The binder covers a largely helical surface of its target, an anti-anti-sigma regulatory factor from Pseudomonadota, where hydrophobic side chains lie among polar and charged ones. It is a nanobody, numbered sequentially along its chain.

Target sequence: MSSVIVDEQGSEVIISINGRFDFNILQEFRDAYSSLESSSKAFVVDLGKTEYIDSSALGMLLNMKNHLGSDDQGIEIRNCQPNLKKIFSIAHFDKKFLFK

Starting nanobody: QVQLQESGGGLVAAGGSLRLSCAASGNTSSIMMTGWYRQAPGKERELVASIFGNGVTDYADSVKGRFTISRDNAKNTVYLAMASLKPEDTAVYYCAALARIYTPGSSGYYDPYQYWGQGTQVTVSS

All structures and binding outcomes here are computed, and none has been measured. Substitutions are always in the binder, and each variant is compared with the reference, the best design so far.

Problem. Binder Phe52 in CDR2 rests against target Leu58, Leu62 and Phe93, while Asp58 forms a salt bridge with target Lys96. Is F52L/D58L tolerated without loss of predicted affinity?

Solution. No, it drops sharply, and no reliable complex emerges. The smaller hydrophobe, the lost charge or both could be responsible.

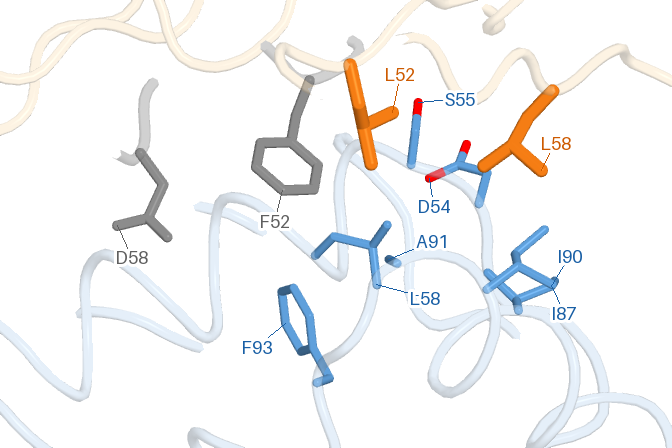
F52L/D58L near target Leu58, Ile87 and Phe93, with old side chains gray, new ones orange and target residues blue. Dashes in these pictures mark polar contacts in a single prediction; only those that persist from model to model count as bonds in the text.

Problem. In CDR3, Arg100 hydrogen-bonds to target Tyr52 and lies against it, and Gly108 grazes target Asn83. How would R100Y/G108L change the modelled interaction?

Solution. It would weaken it. Tyr100 meets target Tyr52, Ile87 and the Ile53 backbone, and Leu108 meets Asn83. These gains may not repay the lost Tyr52 hydrogen bond and binder Pro112's lost contact with Ile90.

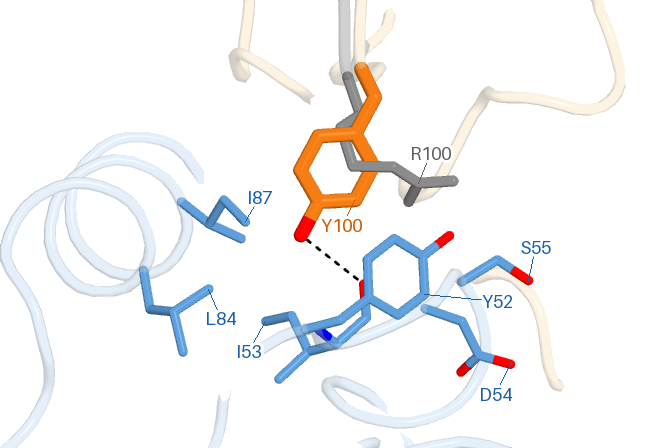
R100Y beside target Tyr52, Ile53 and Ile87.

Problem. Gly53 shares a backbone hydrogen bond with target Ser55, and Asn54 touches target Ser56 and Gly59. Does G53D/N54Y improve predicted binding?

Solution. No, it declines. Asp53 hydrogen-bonds to Ser55, but the backbone pairing is gone, and Tyr54 touches Ser55 and Ser56 while missing Gly59. Larger residues may fit poorly so close to the helix.

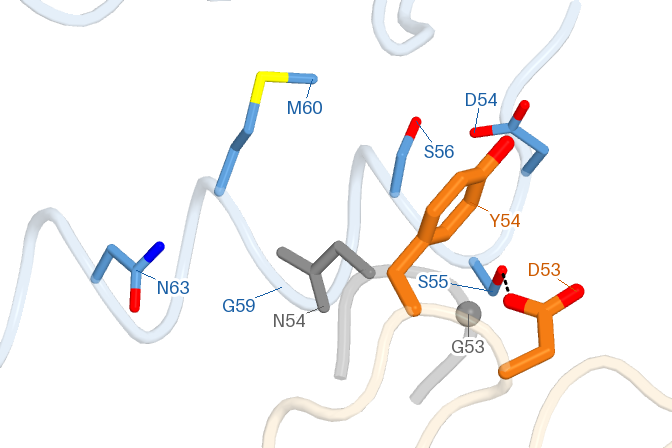
G53D/N54Y beside target Ser55, Ser56 and Gly59.

Problem. Pro112 sits against target Lys86, Ile87 and Ile90, and Gln114 against Ile90. Rate P112V/Q114L as positive, negative or null for predicted affinity.

Solution. Negative, most likely. Both positions keep their partners, and target Lys86 gains a hydrogen bond from the Val112 backbone and a salt bridge with binder Asp111. The contacts do not explain the decline.

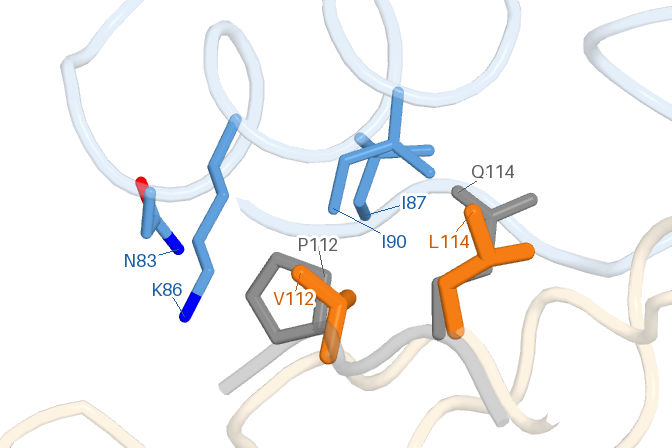
P112V/Q114L beside target Lys86, Ile87 and Ile90.

Problem. Ser107 in CDR3 has no lasting target contact. Would S107E be preferred over the reference?

Solution. No, the two are predicted to bind about equally. Glu107 also stays clear of the target, so its charge probably matters little. The reference stays.

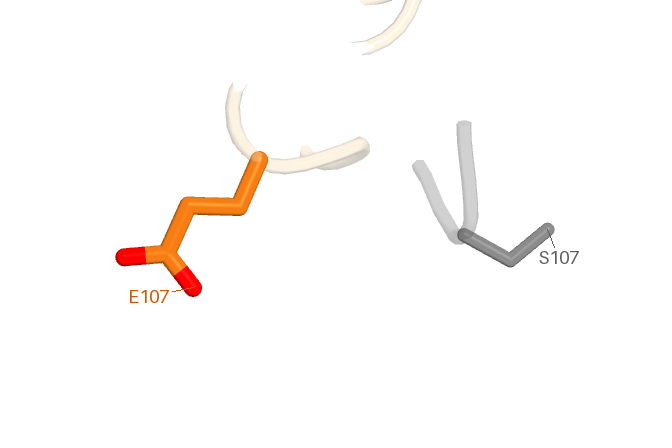
S107E, with the old binder overlaid on the new pose and no target residue near enough to draw.

Problem. Asn54 touches target Ser56 and Gly59, and Val56 touches Gly59 and Leu62. Does predicted affinity survive N54D/V56Q?

Solution. No, it falls steeply, leaving no trustworthy pose. A new charge and a longer polar side chain may be hard to accommodate against this helix.

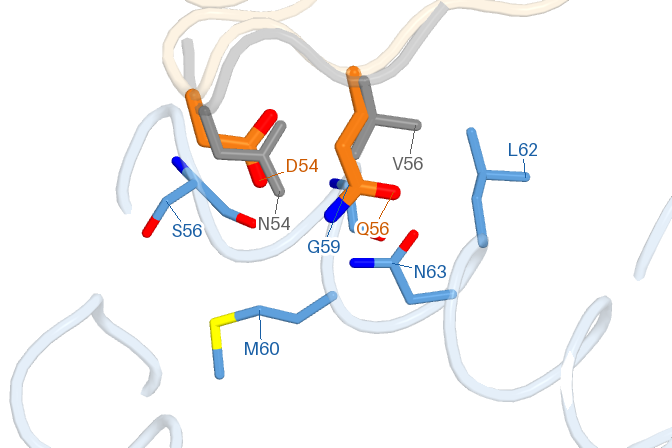
N54D/V56Q overlaid on the earlier pose, near target Ser56, Gly59 and Leu62.

Problem. Gly108 grazes target Asn83, and Pro112 contacts target Lys86, Ile87 and Ile90. How would G108T/P112A change the modelled interaction?

Solution. It would strengthen it, and this variant becomes the reference. Thr108 makes no steady contact and Ala112 only brushes proline's partners, but binder Leu98 reaches target Ala91 and Asp111 pairs with Lys86. CDR3 may settle more favorably, though that salt bridge also appeared in the weaker P112V/Q114L.

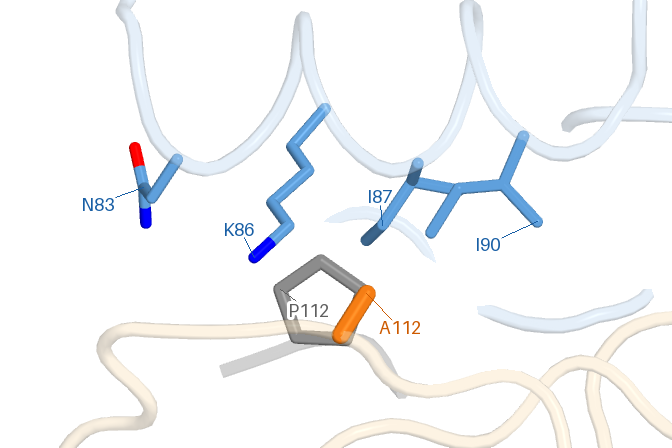
P112A beside target Lys86, Ile87 and Ile90.

Problem. Phe52 contacts target Leu58, Leu62 and Phe93, while Arg100 lies against target Tyr52 and hydrogen-bonds to it and the Ile53 backbone. Does F52D/R100K improve predicted binding?

Solution. No, it declines greatly, with no dependable pose. Aspartate would put charge into a hydrophobic patch, and lysine cannot reproduce arginine's spread of hydrogen bonds. Either could hurt.

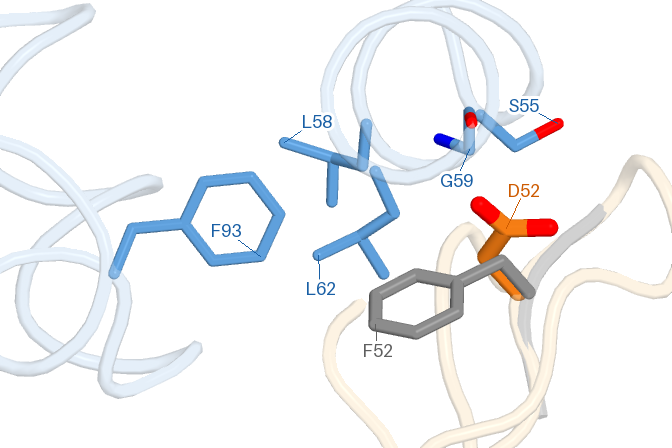
F52D overlaid on the earlier pose, facing target Leu58, Leu62 and Phe93.

Problem. Asp58 pairs with target Lys96, and Tyr109 lies against target Tyr52, Leu84 and Ile87. Rate D58L/Y109R as positive, negative or null for predicted affinity.

Solution. Strongly negative, most likely. The complex cannot be modelled reliably. Leucine cannot form the salt bridge, and arginine probably suits the hydrophobic neighbors poorly, but their effects cannot be separated.

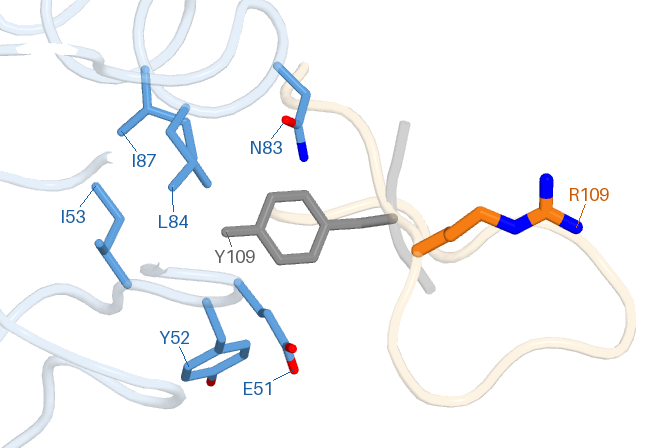
Y109R near target Tyr52, Leu84 and Ile87.

Problem. Gly53 now only grazes target Ser55, and Val56 touches target Gly59 and Leu62. Would G53R/V56T be preferred over the reference?

Solution. No, the reference is predicted to bind far better. Arg53 contacts Ser55 and Thr56 keeps only Leu62. Binder Met32 and Arg100 lose target Ile53, and Asn54 loses Ser56, suggesting that arginine's bulk displaces its neighbors.

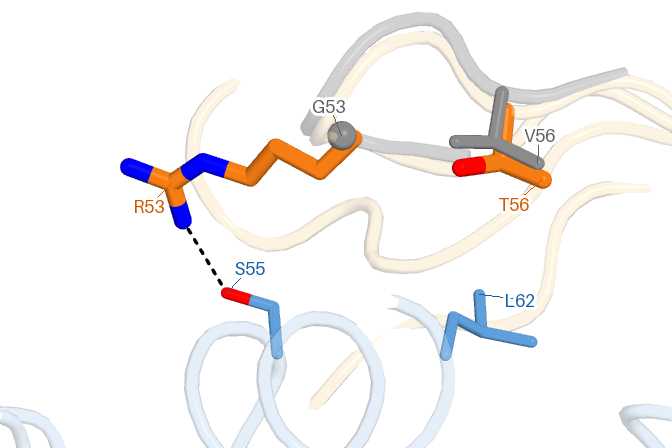
G53R/V56T near target Ser55 and Leu62, with the old binder overlaid on the new pose.

Problem. Arg100 hydrogen-bonds to target Tyr52 and the Ile53 backbone, and Tyr102 skims Tyr52. Is R100Y/Y102R tolerated without loss of predicted affinity?

Solution. No, some is lost. Tyr100 touches Tyr52 without either hydrogen bond, and Arg102 finds no steady partner. The binder's Tyr110 backbone gains a bond to target Asn83, but Leu98 loses Ala91. Losing arginine's bonds is a plausible cost.

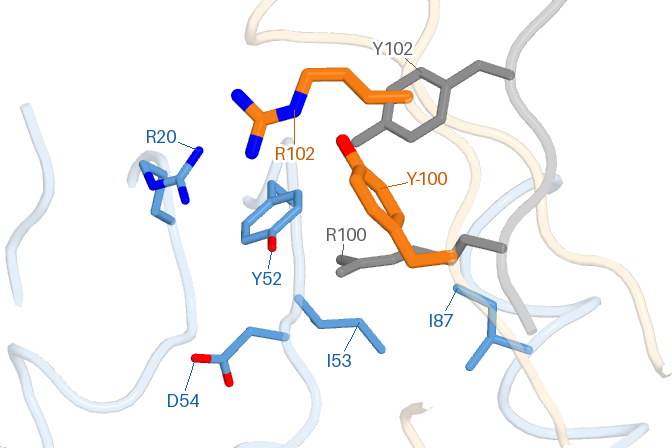
R100Y/Y102R near target Arg20, Tyr52 and Ile53.

Problem. Gly53 lies just beside target Ser55, and Asp111 forms a salt bridge with target Lys86. How would G53I/D111Y change the modelled interaction?

Solution. It would weaken it greatly. The binder adopts a different pose, with Ile53 lacking steady contact and Tyr111 just reaching target Asn63. Crowding at position 53 or the lost charge pair may dislodge it.

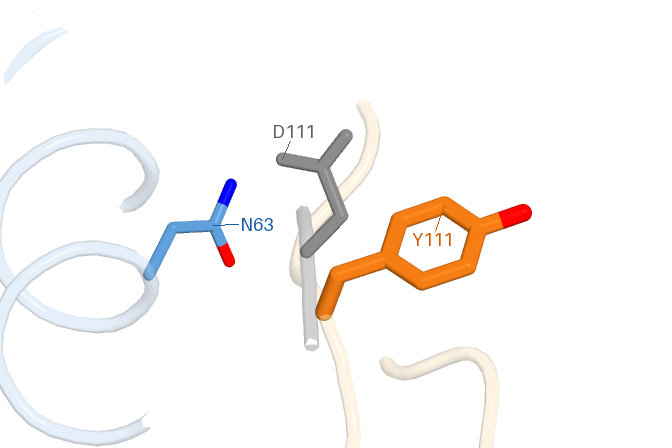
D111Y near target Asn63, with the old binder overlaid on the new pose.

Problem. Val56 touches target Gly59 and Leu62. Does V56A improve predicted binding?

Solution. No, it is on a par, and valine stays. Ala56 keeps Gly59 but gives up Leu62, so that contact appears dispensable.

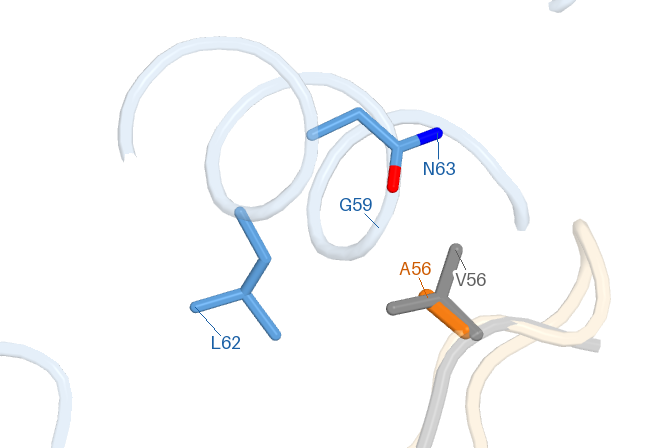
V56A beside target Gly59, Leu62 and Asn63.

Problem. Arg100 bonds to target Tyr52 and the Ile53 backbone, and Ala112 brushes target Lys86, Ile87 and Ile90. Rate R100L/A112D as positive, negative or null for predicted affinity.

Solution. Very negative, most likely, with no credible pose. Leucine's side chain cannot hydrogen-bond, and aspartate brings charge close to two isoleucines, so both are suspects.

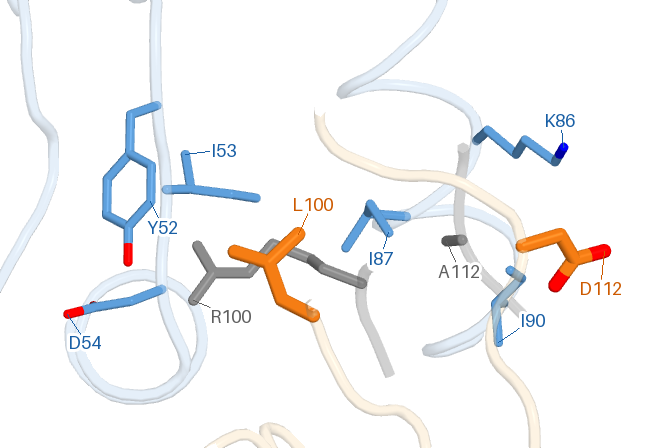
R100L/A112D near target Tyr52, Lys86, Ile87 and Ile90.

Problem. Asn54 touches target Ser56 and Gly59, and Asp58 pairs with target Lys96. Would N54S/D58E be preferred over the reference?

Solution. No, the reference is expected to bind better. Ser54 only skims the helix, while Glu58 keeps the salt bridge and reaches target Leu62. Binder Val56 loses Gly59, hinting that CDR2 shifts, perhaps to fit the longer acid.

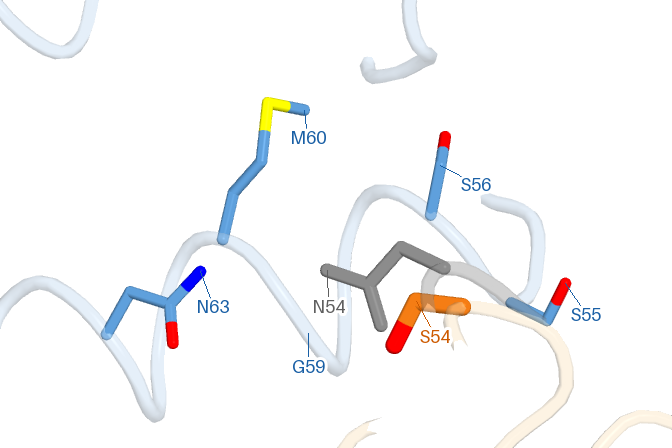
N54S beside target Ser55, Ser56 and Gly59.

Problem. Met32 in CDR1 contacts target Ile53, Asp54, Ser55, Leu58 and Ile87, while Tyr110 now just grazes target Asn83. Is M32L/Y110F tolerated without loss of predicted affinity?

Solution. Yes, and it even improves, making this the reference. Leu32 keeps Asp54, Ser55 and Ile87. Phe110 settles against target Tyr52, Asn83, Leu84 and Ile87, its backbone bonding to Asn83, and binder Ala112 closes on Lys86. A ring without a hydroxyl may suit this hydrophobic spot, although Leu32 could also contribute.

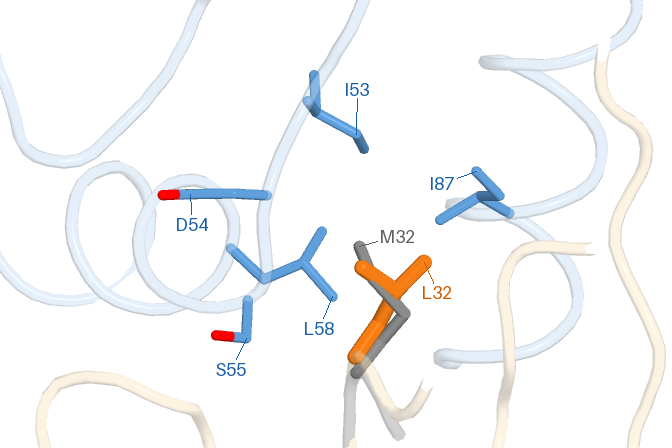
M32L beside target Asp54, Ser55 and Ile87.

Problem. Asn54 touches target Ser56 and Gly59. How would N54G change the modelled interaction?

Solution. It would strengthen it, so the substitution is kept. Gly54 only brushes Ser56, binder Phe52 loses target Gly59, and Phe110 loses Tyr52 and its backbone bond to Asn83. The contacts do not explain the gain; glycine may let the CDR2 turn relax.

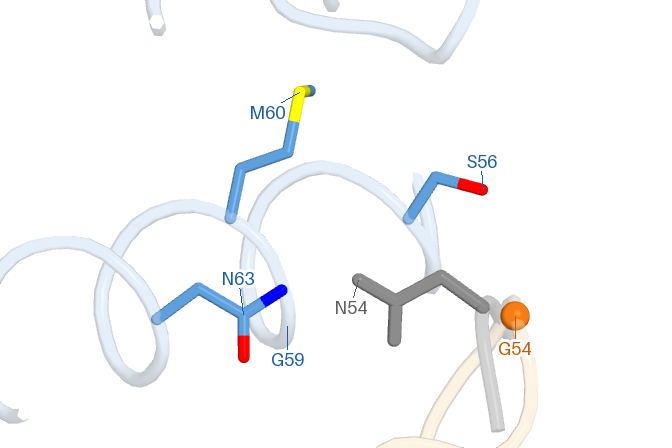
N54G beside target Ser56 and Gly59.

The best design carries M32L/N54G/G108T/Y110F/P112A. It has a confidently modelled interface and is predicted to bind far better than the start.

Final nanobody: QVQLQESGGGLVAAGGSLRLSCAASGNTSSILMTGWYRQAPGKERELVASIFGGGVTDYADSVKGRFTISRDNAKNTVYLAMASLKPEDTAVYYCAALARIYTPGSSTYFDAYQYWGQGTQVTVSS

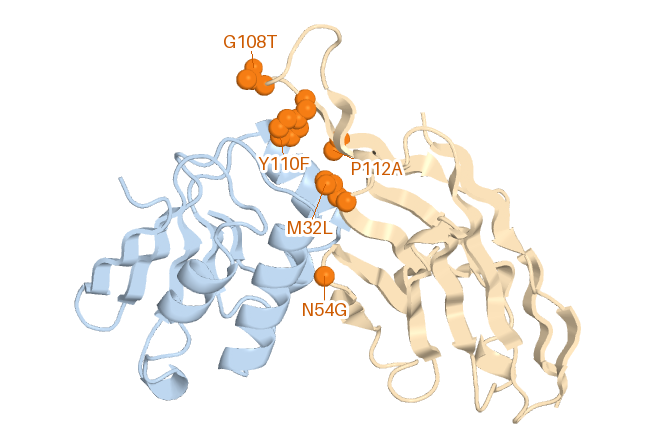
The final complex, with the target pale blue, the binder pale orange and side chains that differ from the start as orange spheres.

Against this target, the predictions favor hydrophobic cover with polar anchors around it. Binder Phe52 supplies an aromatic ring for target Leu58, Leu62 and Phe93. Leu32, Met33, Leu98, Phe110 and a small Ala112 cover the stretch around target Leu84, Ile87, Ile90 and Ala91. The anchors are binder Asp58 and Asp111 for target Lys96 and Lys86, and Arg100 for target Tyr52 and the Ile53 backbone. Framework Tyr37 and Leu47, never varied, hold target His92.

Beside target Ser55 and Ser56, the predictions favor glycine at binder positions 53 and 54. Position 56 accepts valine or alanine, and 107 tolerates glutamate. They disfavor bulk at 53, charge facing the hydrophobic patches, and replacing Phe52, Asp58, Arg100 or Asp111, though these warnings all rest on paired substitutions.